User: The target is a NifU family protein from an Anaerolineae bacterium: MNDQTTPIPDLTVEQLVDLISHQIEVSHGGWVEFVEYDGKTLQVRLQGACVGCPMSQYTLAMGIGQTVKQYFPELEFVQAVP

The starting antibody Fv, with VH and VL each numbered sequentially, is: VH: QVQLQQWGAGLLKPSETLSLTCAVYGGSVSNHILSWIRQPPGKGLEWIGEIFDEFFLIYNPSLKSRVTISVDTSKNQFSLKLSSVTAADTAVYYCARSTFSLNTPLMDNWGQGTLVTVSS VL: DVVMTQSPLSLPVTPGEPASISCRSSQSLDNSDYGSLLDWYLQKPGQSPQLLIYLASERASGVPDRFSGSGSGTDFTLKISRVEAEDVGVYYCMQHRQAPLTFGQGTKVEIK

Predicted structure:
Amino acid sequence: MNDQTTPIPDLTVEQLVDLISHQIEVSHGGWVEFVEYDGKTLQVRLQGACVGCPMSQYTLAMGIGQTVKQYFPELEFVQAVP
Amino acid sequence: QVQLQQWGAGLLKPSETLSLTCAVYGGSVSNHILSWIRQPPGKGLEWIGEIFDEFFLIYNPSLKSRVTISVDTSKNQFSLKLSSVTAADTAVYYCARSTFSLNTPLMDNWGQGTLVTVSS
Amino acid sequence: DVVMTQSPLSLPVTPGEPASISCRSSQSLDNSDYGSLLDWYLQKPGQSPQLLIYLASERASGVPDRFSGSGSGTDFTLKISRVEAEDVGVYYCMQHRQAPLTFGQGTKVEIK
Repeated sequence: MNDQTTPIPDLTVEQLVDLISHQIEVSHGGWVEFVEYDGKTLQVRLQGACVGCPMSQYTLAMGIGQTVKQYFPELEFVQAVP
Repeated sequence: QVQLQQWGAGLLKPSETLSLTCAVYGGSVSNHILSWIRQPPGKGLEWIGEIFDEFFLIYNPSLKSRVTISVDTSKNQFSLKLSSVTAADTAVYYCARSTFSLNTPLMDNWGQGTLVTVSS
Repeated sequence: DVVMTQSPLSLPVTPGEPASISCRSSQSLDNSDYGSLLDWYLQKPGQSPQLLIYLASERASGVPDRFSGSGSGTDFTLKISRVEAEDVGVYYCMQHRQAPLTFGQGTKVEIK
């Protein structure tokens, strides 16, 4: 059960990324795929409209990282993979 | 004027880890894309990867996760580590810093280059 | 990966005459909001690369107006209207439309 106006802090990193990705897809036509989280580095794949927008890519990655870090404070890096 | 100065060991044996550091003078590492590029002797340029704002990483997949790029904001420096080197990693390594113009990044400042030779 | 193909690979020139370098990409470098994500670099002998042109046609700071870039999509051109001795070196195009960022093979410009 998703409440898209109030994130629930019991989510896994993957579930949190999926929630953020849904909000992006509705707003911008791009999405973010979770690849892996090792407790320090979150690997994601940027898809759709996000791939072709250089400044938007960096802003999006920082936003994902800041949101995930709020719930998983050991996060150090977000890495985009092809 | 922004200037980049780089250093690190220039001679490695196979299986060692390449480690280079780049210092930024007259500008900041914060809010900039920081990149590493290499050039094998007599060959073209190969982008290794980048880090934005200490946090967002993109690596060339051809390097198979052997790459680590990091930033030390207290020293205004960023670094490259490349593990498990072989002779194929012999190259001049450059650091670079991007600015944004017309909302696109451009690598307008490069370090002087460091030749790294991997012996047998 | 986006493949970048330059021609010619070697370009002997006479000072004072024009020169032209072609760069072709394996897929479009156009972005609807930014233009073409194609930059040109010059690496003079013994030096680091230096940025000449960005967004296919914008001259970087301090670059003389004898350098101009044009093109869109997959076909791009760098022109030097009147070659000077200081223009010798290897010219590279680079795309940053998508990672990994990729360079052309280089065009070596040298005086006849």

Expert: All structures and changes in binding described here are predictions, not measurements.

User: For the first trial, does VL L37R raise, lower or preserve predicted binding?

Expert: VL L37R lowers it. The CDR-L1 leucine rests against target P54, a nonpolar pairing, while the arginine variant has no reliably modelled pose. A long, charged side chain is probably a poor partner for a proline ring. The starting design remains the running best.

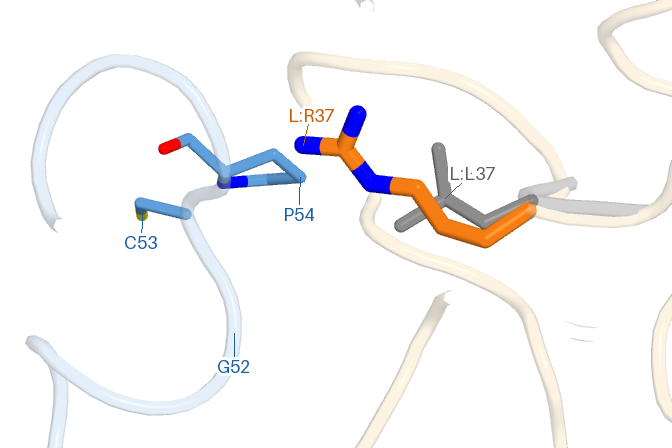
VL L37R is overlaid on the earlier pose beside target G52, C53 and P54, with the old side chain gray, the new one orange and target residues blue. Only one of the repeated predictions is pictured each time, with dashes for its possible hydrogen bonds; the text counts only contacts that most of the models share.

User: Is predicted binding diminished in the VH F56H/Y59M variant?

Expert: Yes, it is diminished. In CDR-H2, VH F56 lies against target Q57, Y58, A61, V78 and A80, and VH Y59 against target Q79. The new contacts are uncertain. Histidine may be too polar for that largely hydrophobic patch, and methionine lacks tyrosine's flat ring, but their effects cannot be separated. Neither edit is kept.

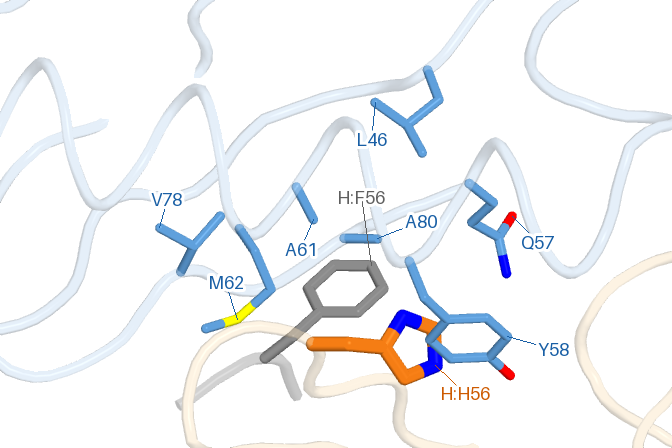
VH F56H is overlaid on the earlier pose among target residues including Y58, A61, V78 and A80.

User: What is the expected binding outcome of VH L57P relative to the running best?

Expert: Likely much impaired, so leucine stays. VH L57 touches target F77 and Q79, and its backbone hydrogen-bonds to the backbone of V78 and A80 in the same target strand. The variant cannot be placed with confidence. Proline has no amide hydrogen to donate and restricts backbone shape, so it plausibly disrupts this pairing.

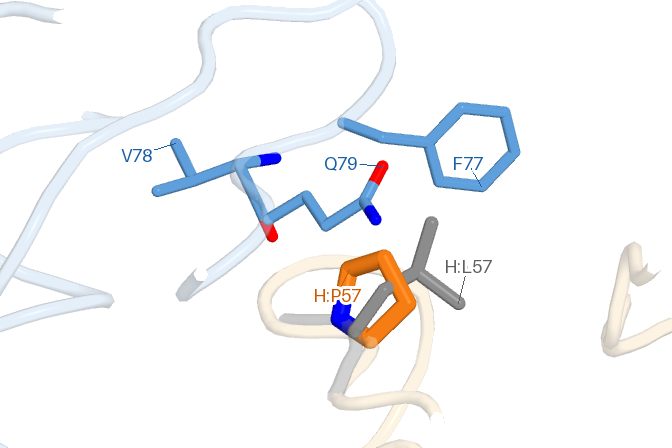
VH L57P is superimposed on the earlier pose beside target F77, V78 and Q79.

User: Does VH I51F/Y59L raise, lower or preserve predicted binding?

Expert: It lowers it sharply, and both edits are dropped. VH I51 and Y59 meet the target strand at F77 and Q79, respectively, and no dependable pose emerges for their replacements. Phenylalanine could crowd target F77, while leucine could cover Q79 less well than a ring does. Either or both may be responsible.

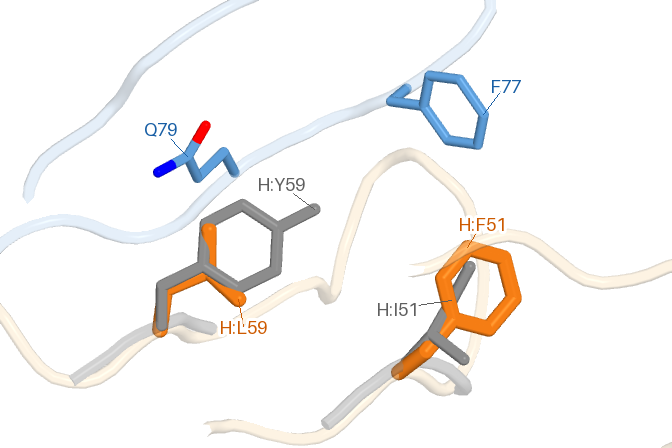
VH I51F/Y59L is overlaid on the earlier pose with target F77 and Q79.

User: Is predicted binding diminished with VL Y34L?

Expert: No, it is enhanced. The CDR-L1 tyrosine contacts target C53 and P54, whereas leucine touches only P54. A compact nonpolar side chain may fit this loop more comfortably, though the contacts alone do not explain the gain. VL Y34L joins the running best.

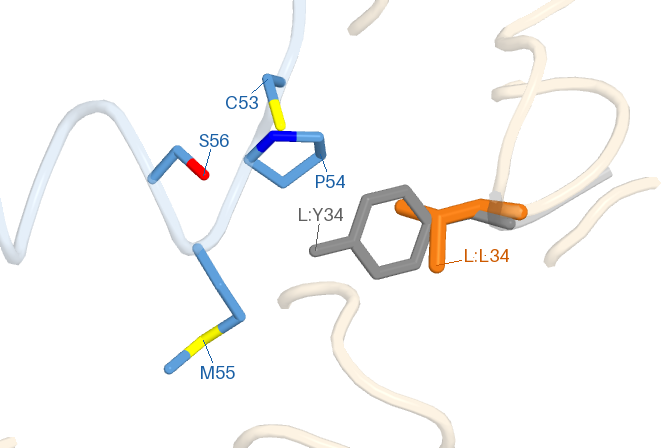
VL Y34L is shown beside target C53, P54, M55 and S56.

User: How is VH Y59S expected to bind relative to the running best?

Expert: Likely far more weakly, so tyrosine is retained. Its ring lies against target Q79, and the serine variant has no trustworthy pose. Serine keeps a hydroxyl but has little reach or surface. This isolated edit suggests that tyrosine's bulk matters, which fits the earlier losses in pairs containing methionine or leucine here.

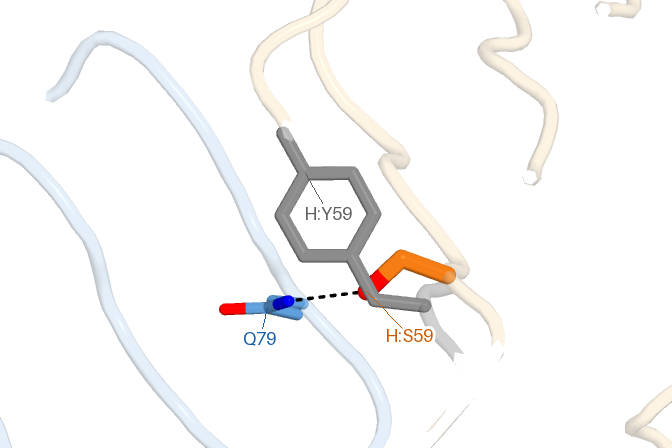
VH Y59S is shown with target Q79.

User: Does VH I33F raise, lower or preserve modelled binding?

Expert: It lowers it greatly, and the edit is discarded. VH I33, in CDR-H1, sits against Y58 on the target helix; where phenylalanine would settle is unclear. VH E50 and F52 also gather around that tyrosine, so there may be no room for another ring.

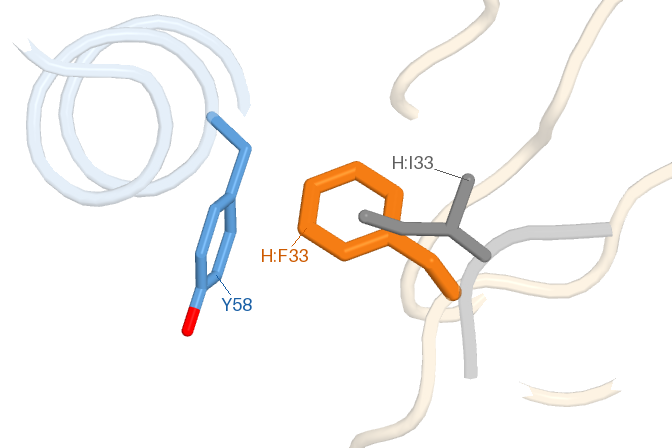
VH I33F is shown with target Y58.

User: Is predicted binding diminished in the VH F55P/VL L34G variant?

Expert: Yes, severely, and neither edit is carried forward. VH F55 in CDR-H2 spans target M62 and G65 in the helix and L75 through V78, with a backbone hydrogen bond to V78. VL L34 touches target P54. The variant's placement is unresolved. Proline could distort the backbone pairing, and glycine removes a nonpolar side chain, but this trial cannot apportion the loss.

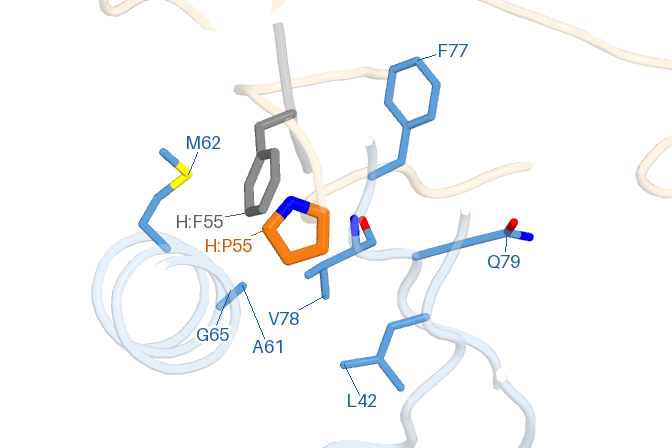
VH F55P is superimposed on the earlier pose near target residues including M62, G65, F77 and V78.

User: What binding outcome is expected for VH F55M against the running best?

Expert: Likely improved. Methionine keeps the contacts with target M62, G65, F77 and V78, along with the backbone hydrogen bond to V78. Those with target L75 and E76 disappear, as does one between VL R97 and target G52. The lost contacts do not account for a gain, but a flexible hydrophobic chain may settle between helix and strand better than a rigid ring. The running best now carries VH F55M and VL Y34L.

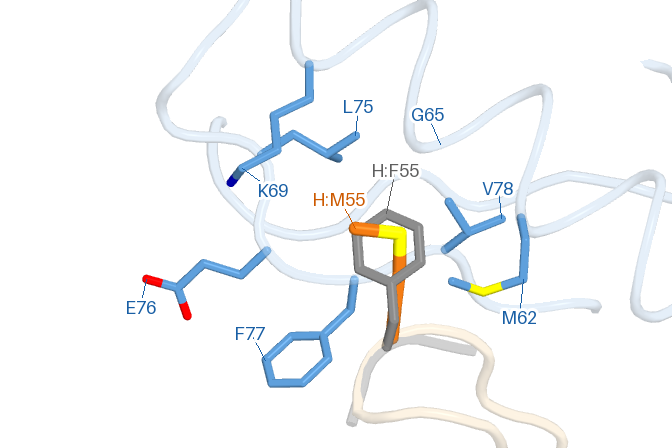
VH F55M is shown among target M62, G65, K69, L75, E76, F77 and V78.

User: Does VL N31H raise, lower or preserve predicted binding?

Expert: It lowers it, so asparagine stays. VL N31 in CDR-L1 hydrogen-bonds to the backbone of target G52. Histidine gives up that bond and leans on target P54 instead, which apparently does not compensate.

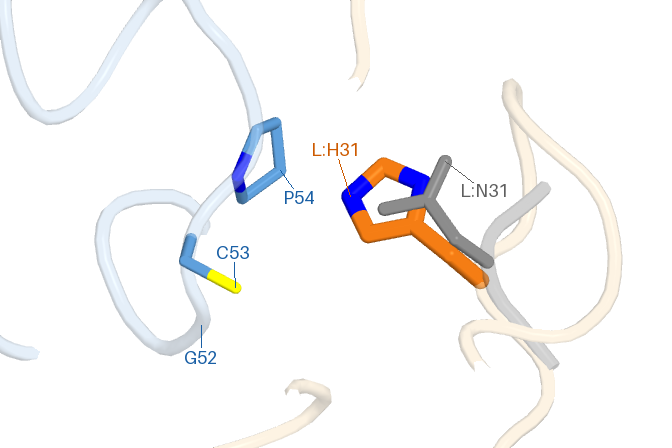
VL N31H is shown beside target G52, C53 and P54.

User: Is modelled binding diminished with VH L57Y?

Expert: Yes, greatly, and the running best is unchanged. Leucine fits against target F77 and Q79 while its backbone pairs with V78 and A80. Tyrosine could in principle make the same backbone bonds, yet it yields no reliable pose. Its larger ring may prevent the close approach that pairing requires.

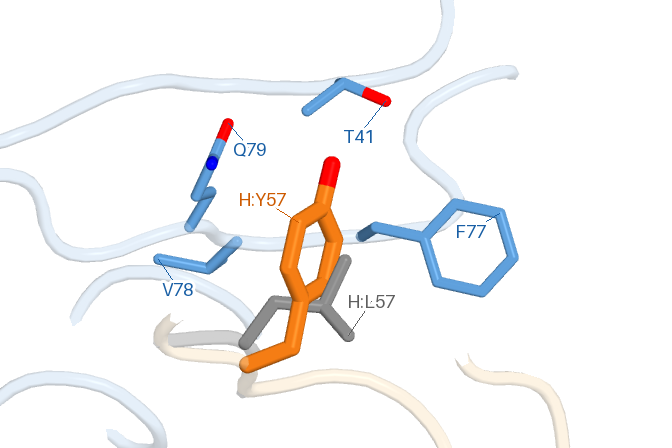
VH L57Y is shown with target T41, F77, V78 and Q79.

User: What is the expected binding outcome of VH F52Y/VL A99K relative to the running best?

Expert: Likely improved. In CDR-H2, VH Y52 contacts target Y58 and M62, just as phenylalanine does. In CDR-L3, VL A99 has no consistent contact with the target, whereas the longer lysine reaches target Y58 and forms a hydrogen bond. That bond is a plausible contributor, but neither edit is tested alone, so the gain belongs to the pair. Both enter the running best.

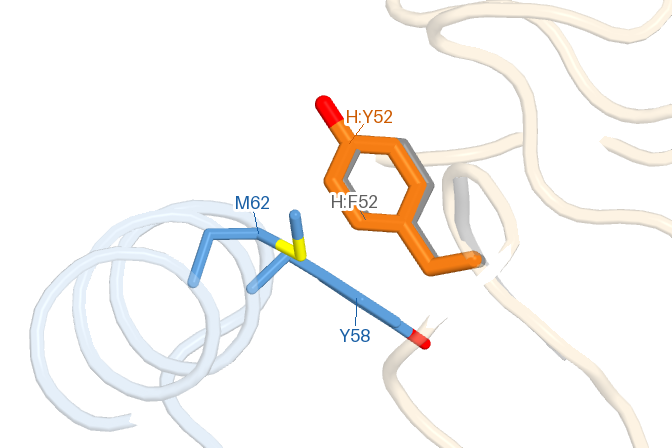
VH F52Y is shown with target Y58 and M62.

User: Does VH F56S/P105L raise, lower or preserve predicted binding?

Expert: It lowers it sharply, and both edits are set aside. In the running best, VH F56 meets target Y58, A61, V78 and A80, while VH P105 in CDR-H3 rests on target P54. The variant's contacts cannot be assigned confidently. Serine would probably leave a hydrophobic space unfilled, and leucine could reshape CDR-H3; their separate costs are unknown.

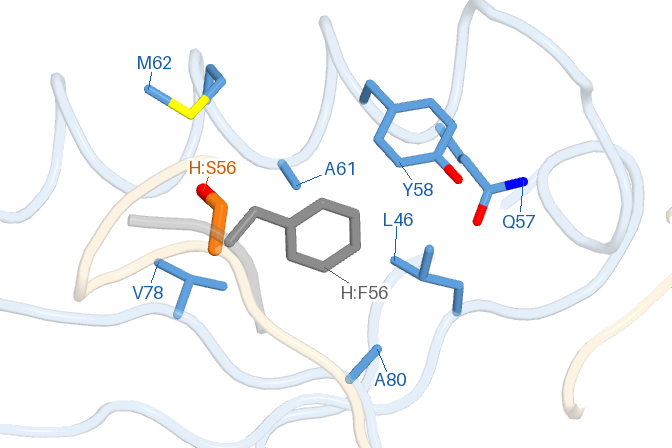
VH F56S is overlaid on the earlier pose among target residues including Y58, A61, V78 and A80.

User: Is predicted binding diminished in the VH I33P/F56V variant?

Expert: Yes, by a wide margin, so neither edit is kept. VH P33 still touches target Y58. VH V56 contacts target A61 and M62 but loses Y58, V78 and A80, so it no longer links helix to strand. Valine may be too short for that role, although proline could also disturb CDR-H1.

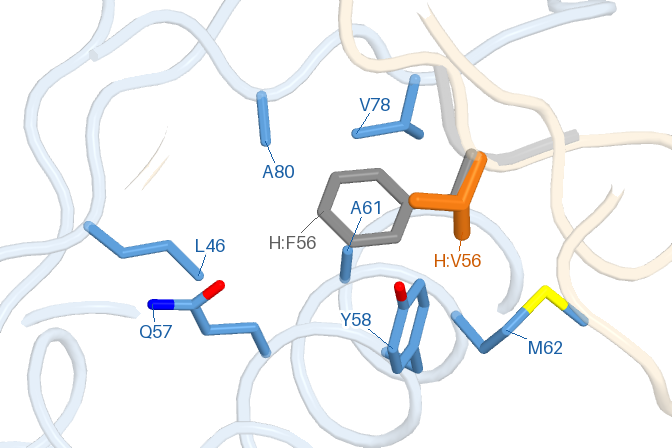
VH F56V is shown among target residues including Y58, A61, M62, V78 and A80.

User: How is VL N31H expected to affect binding when made on the current running best?

Expert: Binding is likely comparable, and the edit is not adopted. Here VL N31 only grazes target G52 and P54, without its earlier hydrogen bond, and histidine again lies against P54. The same edit probably costs less now because there is no bond to lose.

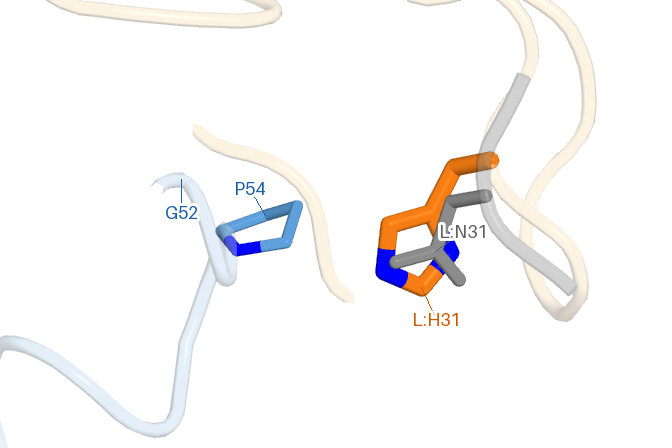
VL N31H is shown beside target G52 and P54.

User: Which design is best overall, and what does this target want from a binder?

Expert: The best design carries VH F52Y/F55M and VL Y34L/A99K. It is predicted to bind far better than the start, with a confidently modelled interface.

Its sequence is: VH: QVQLQQWGAGLLKPSETLSLTCAVYGGSVSNHILSWIRQPPGKGLEWIGEIYDEMFLIYNPSLKSRVTISVDTSKNQFSLKLSSVTAADTAVYYCARSTFSLNTPLMDNWGQGTLVTVSS VL: DVVMTQSPLSLPVTPGEPASISCRSSQSLDNSDLGSLLDWYLQKPGQSPQLLIYLASERASGVPDRFSGSGSGTDFTLKISRVEAEDVGVYYCMQHRQKPLTFGQGTKVEIK

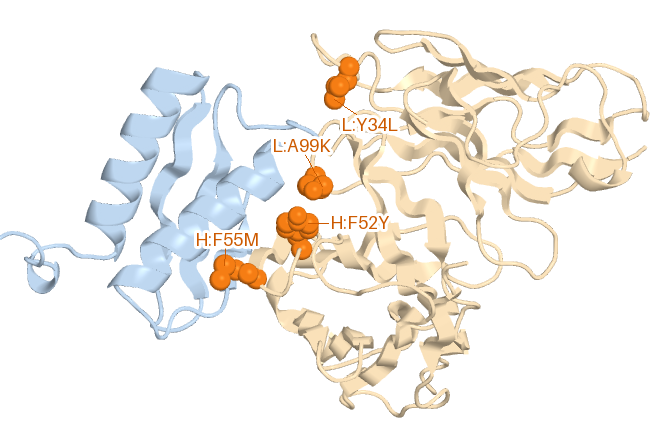
The final complex is shown with the target pale blue, the binder pale orange and side chains that differ from the start as orange spheres.

The predictions favor a CDR-H2 that pairs with the target strand, through backbone hydrogen bonds from VH M55 to target V78 and from VH L57 to target V78 and A80. Flexible methionine is preferred to phenylalanine at VH 55, leucine to proline or tyrosine at VH 57, and tyrosine to serine at VH 59. VH F56 bridges helix and strand and seems worth keeping, though its replacements all come with a second edit.

Around target Y58, they favor isoleucine at VH 33, an aromatic ring at VH 52 and hydrogen bonds from VH E50 and VL K99, with VH Y52 and VL K99 supported only as a pair. At target P54, they favor modest nonpolar side chains, such as VL L34 and L37.

They argue against proline in the paired stretch of CDR-H2, bulky rings at VH 33 or 57, small side chains at VH 59 and probably VH 56, and arginine at VL 37.